Replacements in a minibinder against bacterial 2-amino-4-deoxychorismate dehydrogenase

The binder covered a surface of 2-amino-4-deoxychorismate dehydrogenase made of short helical stretches and the loops beside them, where hydrophobic side chains lay among acidic and basic ones. All structures were computed, and the effect of each replacement was judged from the predicted interface rather than measured.

Target sequence: MKVLGIAGSPREKSNSLYYLNCALEEIEKAGIATEVIALRDKKIEPCSACYDCREARLCTINDDFGEIFDKMLKAEGIVLSTPVYVSSITVPLMSVLQRSAFVAHWGGKMLMGKVGAPITVAQRAGQNMALSQMLMWYFFNGMTVPGSIYWNVCIAGTRGARDPEKDEIGIQTLKAFGKNMSAVMKKIFV

Starting binder: GVDRFLRRNYKYIEKLFKLMVIRSGGRDPSKVPEEEKRELMREIARRLMLYLDYDKDGSIKKMLQ

Predicted starting complex, target first:
Amino acid sequence: MKVLGIAGSPREKSNSLYYLNCALEEIEKAGIATEVIALRDKKIEPCSACYDCREARLCTINDDFGEIFDKMLKAEGIVLSTPVYVSSITVPLMSVLQRSAFVAHWGGKMLMGKVGAPITVAQRAGQNMALSQMLMWYFFNGMTVPGSIYWNVCIAGTRGARDPEKDEIGIQTLKAFGKNMSAVMKKIFV
Amino acid sequence: GVDRFLRRNYKYIEKLFKLMVIRSGGRDPSKVPEEEKRELMREIARRLMLYLDYDKDGSIKKMLQ
């Protein structure tokens, strides 16, 4: 079993990557392998609505999306983590979600039965709106979403505004999520 | 496996190669250097092998119908 973590931040040292690792560390402790893809240095064009994937069963835009989707297919679990920009997820992550949903749908629901949940982080607000966008992606793809003790929302800023290590509730939530996701995956993928 | 799959499905994979070249910058597929074409077609073949259930002889047309 393998879990793919996708970090949507454009920043090298991002709060969303920190929180993603909080969850992935608990998943690793449960004996499930993890891998992280950071989108910050990936070339990911927006979907062009060409619908080539309907017939081709792959996206015909040749950029870094193909590598990411290959890894999505090889993983039993997918965890998304992103900062919140104006109540939304990052543009590179939205492009990944839209292109993967189209390819997976026309390819016969290629993501069906996978497990995962989204993680959001913001200094003040907007986490639940961005979380809901990502939850709809999981639902559309026929995935199972394990819960936690709270919403997977985290409170942190950058450049001294608010350190993620001091977000005790956020950290506790993501560790509990990681433990619960591992338990769910072990029941589904025996 | 990849080279055999590519040979058996060459026309289809070449069609996808042309679409990818057009979608990824509007290039003329006939002007793509042969080595670049070969590498992209191999990558397309590898992805189709990952994405699709193909039979023992590697025929894509059966899988897509």
């Amino acid at each position: 079993m393998k879990v793919l973590g996708i970090a949507g931040s454009p920043r090298e040292k991002s709060n969303s990557l920190y929180y993603l690792n909080c969850a992935l560390e608990e998943i690793e402790k449960a004996g499930i392998a993890t891998e992280v893809i950071a989108l910050r240095d990936k070339k990911i064009e927006p979907c062009s609505a060409c619908y080539d994937c309907r017939e081709a069963r792959l996206c015909t835009i040749n950029d870094d999306f193909g590598e990411i989707f290959d890894k999505m297919l090889k993983a039993e679990g997918i965890v998304l983590s992103t900062p919140v920009y104006v109540s939304s997820i990052t543009v590179p992550l939205m492009s990944v979600l839209q292109r993967s949903a189209f390819v997976a749908h026309w390819g016969g629901k290629m993501l069906m039965g996978k497990v995962g949940a989204p993680i959001t982080v913001a200094q003040r607000a907007g986490q639940n709106m961005a979380l809901s966008q990502m939850l709809m992606w999981y639902f559309f793809n026929g995935m199972t979403v394990p819960g936690s003790i709270y919403w997977n929302v985290c409170i942190a800023g950058t450049r001294g505004a608010r350190d993620p290590e001091k977000d005790e509730i956020g950290i506790q939530t993501l560790k509990a999520f990681g433990k619960n996701m591992s338990a769910v995956m072990k029941k589904i993928f025996v | 496996g990849v080279d055999r799959f590519l040979r058996r499905n060459y026309k289809y994979i070449e069609k996808l190669f042309k679409l990818m070249v057009i979608r990824s910058g509007g290039r003329d597929p006939s002007k793509v250097p042969e080595e670049e074409k070969r590498e992209l077609m191999r990558e397309i073949a590898r992805r189709l092998m990952l994405y699709l259930d193909y039979d023992k002889d590697g025929s894509i047309k059966k899988m897509l119908q």

Each mutant was made from the best design so far, called the parent sequence, and compared with it.

The first mutant was Y12->F/I60->L. Y12, in binder helix 1, had hydrogen-bonded to the backbone of target E55, while I60, in helix 3, had no steady contact. With both in place, the binder was predicted to bind better, and this became the parent sequence. F12 rested on target A56 and L60 on R57. Binder Y51 traded its hydrogen bond to D70 for packing on R57, and Y54 bonded to the L73 backbone. Added nonpolar contact probably helped, though neither replacement could be credited alone.

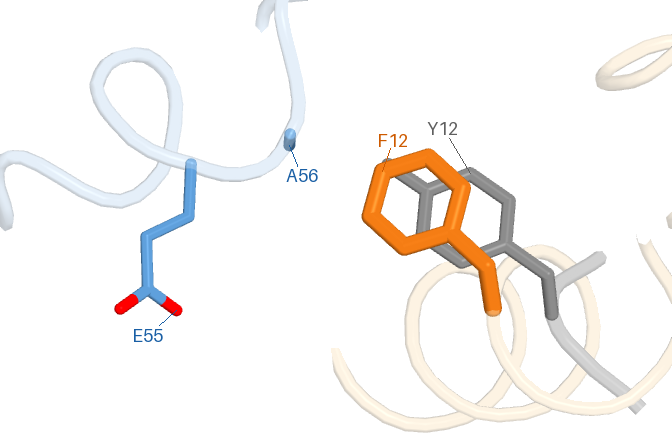
Y12->F beside target E55 and A56, with the old side chain gray, the new one orange and target residues blue. Dashes in these pictures mark polar contacts in a single prediction; the discussion ignores those that don't recur across predictions.

L16->E/S24->A altered helix 1, where L16 lay against target A56 and L58 and S24 hydrogen-bonded to the N62 backbone. Relative to the parent sequence, the predicted interaction was far weaker. No reliable pose emerged. A carboxylate on a nonpolar patch and the loss of the serine hydroxyl were both plausible causes.

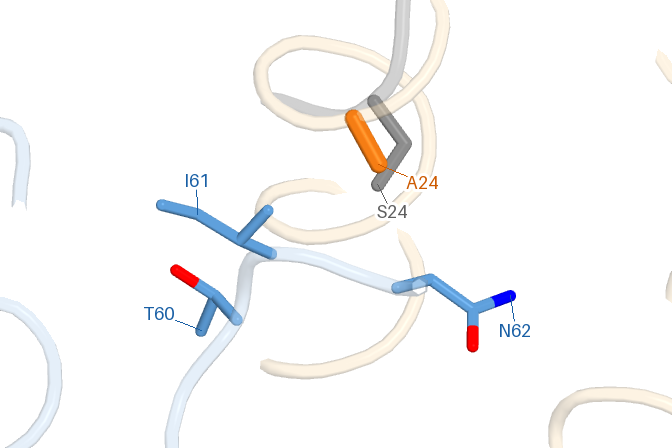
S24->A laid onto the earlier pose, with target T60, I61 and N62.

L16->Y/M20->Y replaced the same leucine and a methionine that touched target T60 and N62. Following these replacements, predicted binding was greatly reduced. Y16 kept A56 but lost L58, and Y20 touched T60 and bonded to the C59 backbone. Farther away, binder K56 and D57 left target G108, suggesting that the bulky rings had shifted the binder.

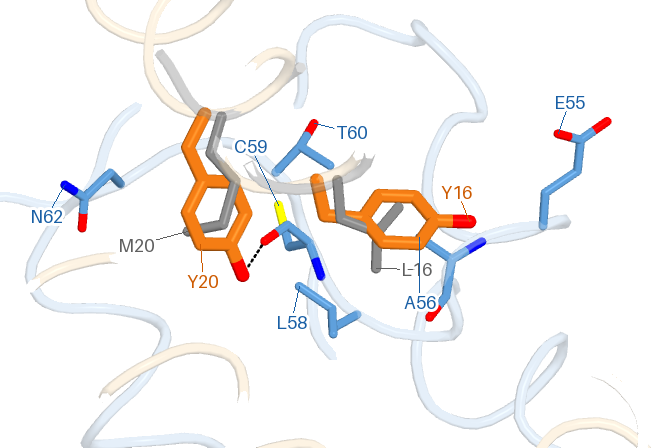
L16->Y and M20->Y with target E55, A56, L58, C59, T60 and N62.

K11->P changed a helix 1 residue with no steady target contact. The predicted affinity fell. Proline made no contact either, but binder M20 lost N62 and Y54 lost its bond to L73. Lacking an amide hydrogen, proline may have distorted the helix.

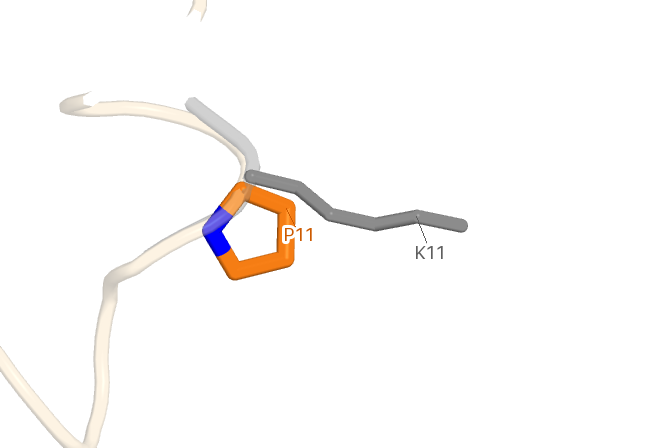
K11->P, with no target residue close enough to draw.

V21->I enlarged another helix 1 side chain that did not engage the target. It was roughly neutral for predicted binding and was not kept. The extra carbon found nothing on the target to touch.

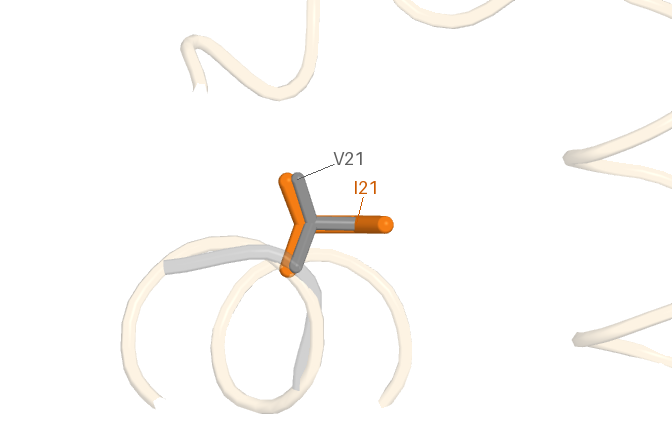
V21->I, with no target residue nearby.

In L19->N/S24->T, the leucine had lain against target D52 and T60, and the serine had bonded to the N62 backbone. This mutant was expected to bind about as well as the parent sequence, which was retained. N19 kept the same neighbors, and T24 bonded to the backbones of T60 and N62, while binder L48 lost L58. This fairly polar edge seemed to accept small polar side chains.

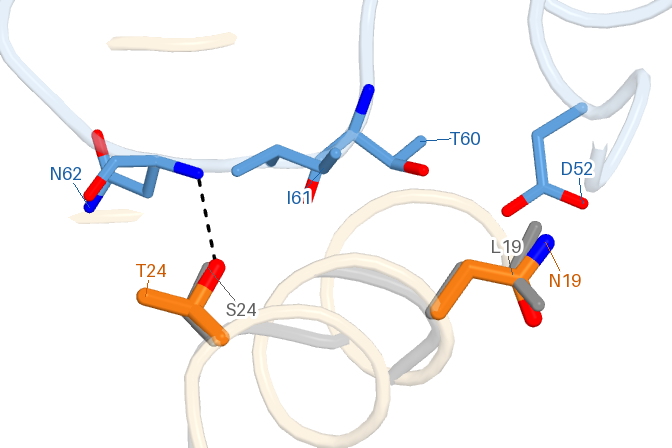
L19->N and S24->T with target D52, T60, I61 and N62.

S24->T/Y51->L paired that threonine with a change in helix 2, where Y51 nestled among target R57, L58, F69, L73 and M110. The pair made the computed interaction much weaker. The binder could not be placed with confidence. Since T24 had been tolerated in the previous mutant, the likelier cause was that leucine could not fill the tyrosine's pocket.

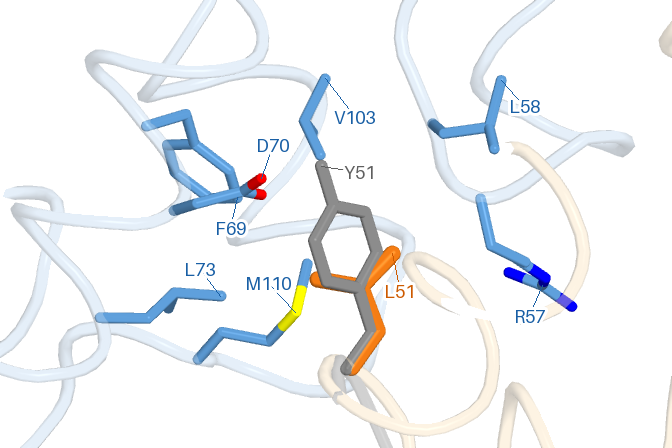
Y51->L laid onto the earlier pose, with target R57, L58, F69, D70, L73, V103 and M110.

D53->L removed a charge from a helix 2 position with no lasting target contact. Predicted binding was essentially unaltered, and the parent sequence stayed. The leucine also remained clear of the target, so its hydrophobicity apparently added nothing.

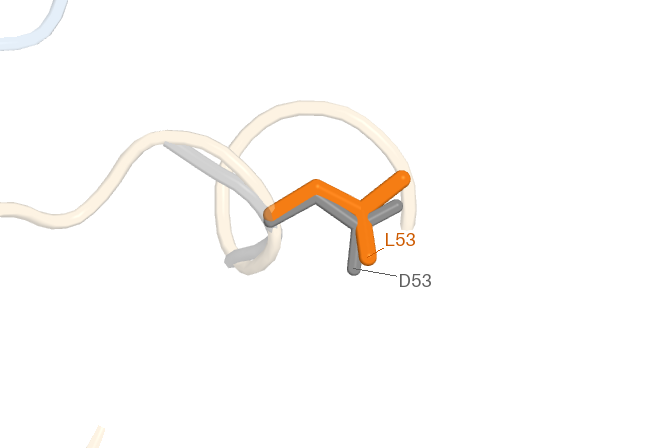
D53->L, with no target residue in range.

R47->G/L50->Q replaced two helix 2 residues. R47 had formed a salt bridge with target D70 and touched L58 and G66, and L50 had leaned on D70 and K74. The modelled affinity fell sharply, and no dependable pose was found. Glycine removed the charge pair and may have loosened the helix, while glutamine made the neighboring contact polar. Their shares could not be separated.

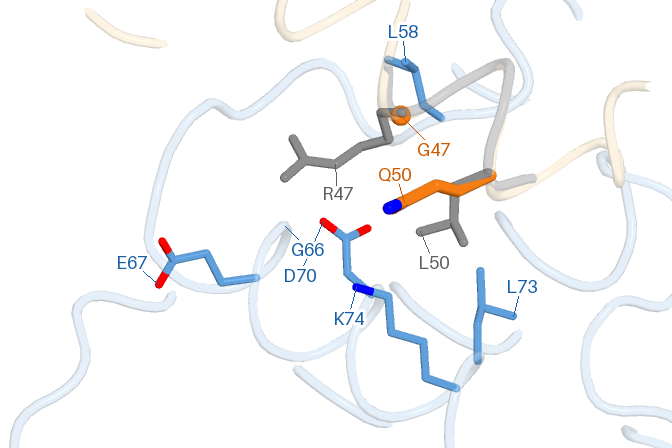
R47->G and L50->Q laid onto the earlier pose, with target L58, G66, E67, D70, L73 and K74.

M63->D replaced a helix 3 methionine that rested against target R57. It favored binding in the prediction and was carried into the parent sequence. D63 formed a salt bridge with R57, and the opposite charge probably suited the arginine better than a neutral contact had.

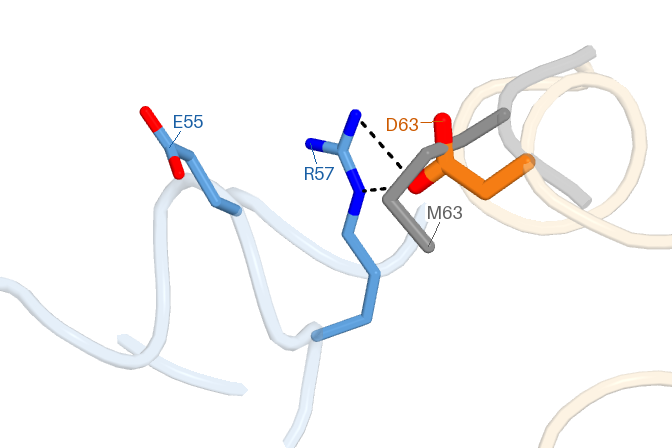
M63->D with target E55 and R57.

Y51->I/Y54->F changed the pocket tyrosine along with Y54, which touched target L73 and M110 and bonded to the L73 backbone. With these in place, the binder was predicted to bind far worse. I51 reached only R57 and M110, F54 only M110, and the following binder loop let go of target G108 and K109. An underfilled pocket and a missing hydroxyl could each have contributed.

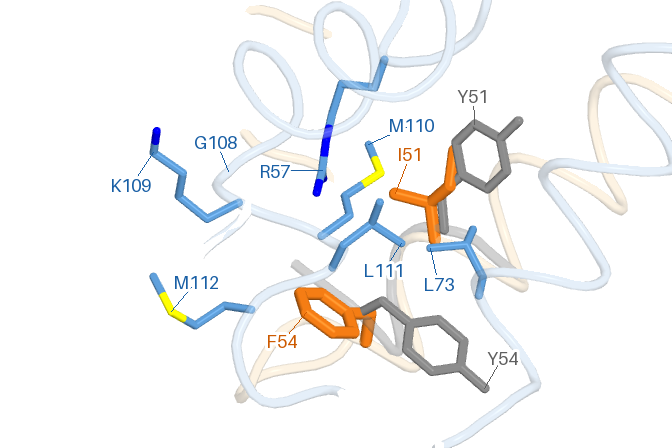
Y51->I and Y54->F with target R57, L73 and G108 through M112.

Y51->W/D57->P put a larger ring in the tyrosine's pocket and replaced a binder loop residue that touched target G108. Against the parent sequence, the predicted interaction was much weaker, with no trustworthy pose. Tryptophan may have fitted the pocket poorly, or proline may have bent the loop.

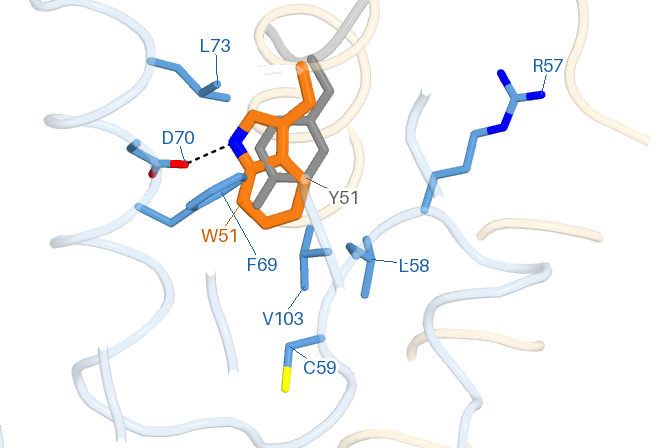
Y51->W with target R57, L58, C59, F69, D70, L73 and V103.

L16->T shortened the helix 1 side chain lying on target A56 and L58. Following it, predicted binding was enhanced, and the mutant became the parent sequence. T16 kept both contacts, and binder R47 was now seen against L58. A compact, uncharged residue may have let the helices settle more closely, which would also fit the earlier results with glutamate and tyrosine here.

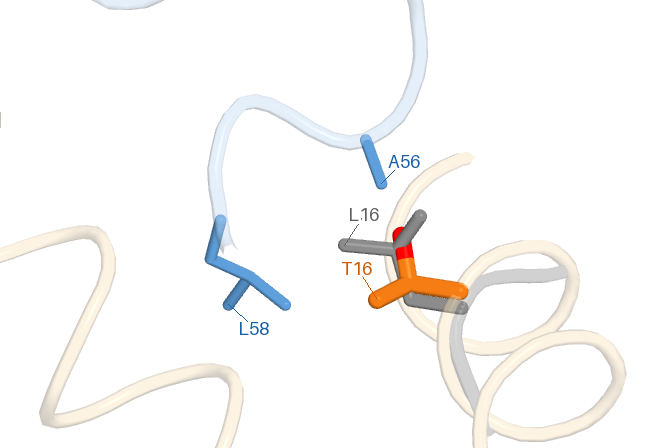
L16->T with target A56 and L58.

D55->T altered a binder loop residue that only grazed target G107 and G108. The computed affinity dropped. T55 gained a hydrogen bond to the G107 backbone, but binder Y54 and S59 lost their bonds to L73 and R57, and K56 left K109. The new bond seemed to come at the cost of the loop's wider fit.

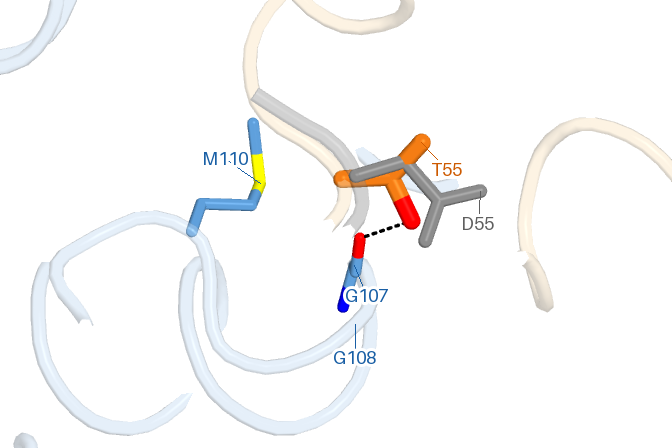
D55->T with target G107, G108 and M110.

S59->D changed a helix 3 residue whose backbone hydrogen-bonded to target R57. It strongly disfavored predicted binding. D59 made no steady contact, and binder T16, R47 and Y51 lost A56, L58 and R57, respectively. Because the original bond came from the backbone, the charged side chain probably acted indirectly, by changing how helix 3 sat.

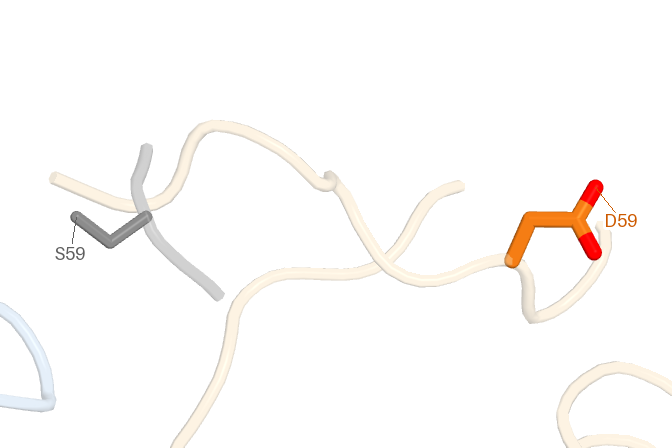
S59->D, with the old binder laid onto the new pose and no target residue close enough to draw.

L60->H replaced the helix 3 leucine resting on target R57. With histidine there, the binder was expected to bind worse. H60 touched R57 and W106 and formed hydrogen bonds to both, yet binder Y51 and S59 lost their contacts with R57. Reaching toward W106 may have upset the arrangement around the arginine.

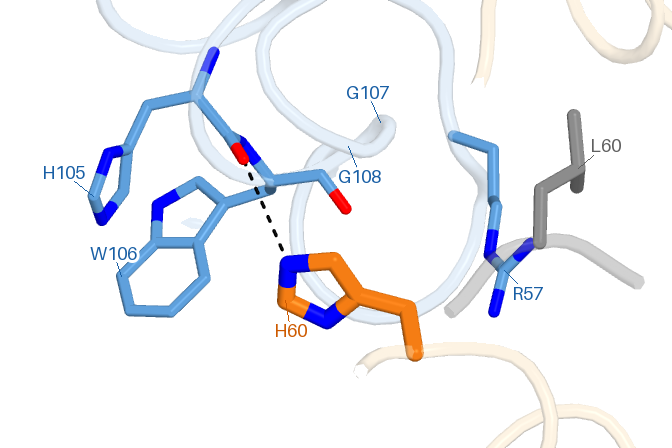
L60->H, with the old binder laid onto the new pose, beside target R57 and H105 through G108.

M20->H/D63->E changed the methionine on target T60 and N62 and the aspartate paired with R57. Relative to the parent sequence, the modelled interaction was far weaker. H20 kept both neighbors and bonded to the T60 backbone, but E63 made no steady contact, and binder Y51 also left R57. The lost salt bridge was a likely contributor, although the histidine could not be excluded.

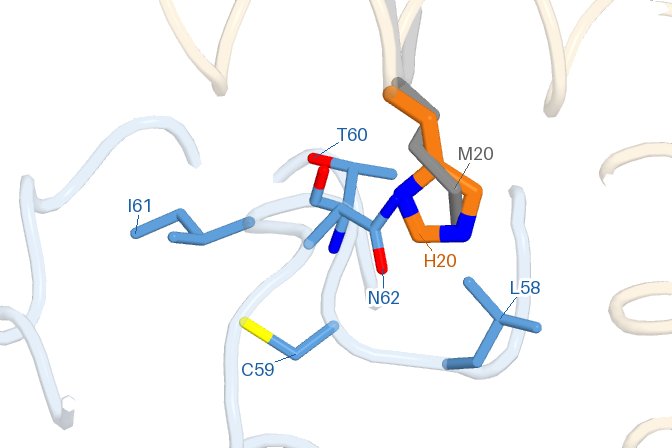
M20->H with target L58 through N62.

The best design overall carried Y12->F/L16->T/I60->L/M63->D. It was predicted to bind far better than the starting binder, with a confidently modelled interface.

Final binder: GVDRFLRRNYKFIEKTFKLMVIRSGGRDPSKVPEEEKRELMREIARRLMLYLDYDKDGSLKKDLQ

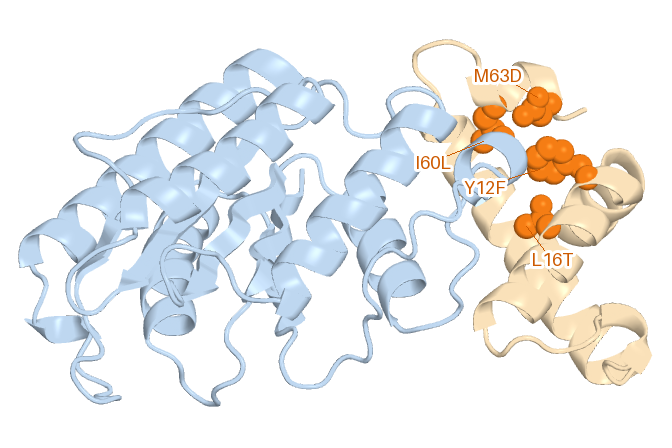
The final complex, with the target pale blue, the binder pale orange and the side chains that differ from the start as orange spheres.

The predictions favored a binder anchored by tyrosine at position 51, in the pocket of target L58, F69, L73 and M110, with Y54 bonded to the L73 backbone and R47 and L50 covering D70. Around target R57, they favored S59, a nonpolar L60 and the short acidic D63. On helix 1, the preferred design had F12 on target A56, a compact T16 on A56 and L58, M20 on T60 and N62, and a small hydroxyl side chain at 24, with K15 and R23 pairing with target E55 and D52.

The predictions argued against proline in helix 1, threonine at 55, aspartate at 59 and histidine at 60. Bulk or charge at 16, rings at 20 and substitutes for Y51 also fared badly, though only in paired replacements. New hydrogen bonds did not pay when the surrounding contacts were lost, and added hydrophobicity away from the target brought no predicted gain.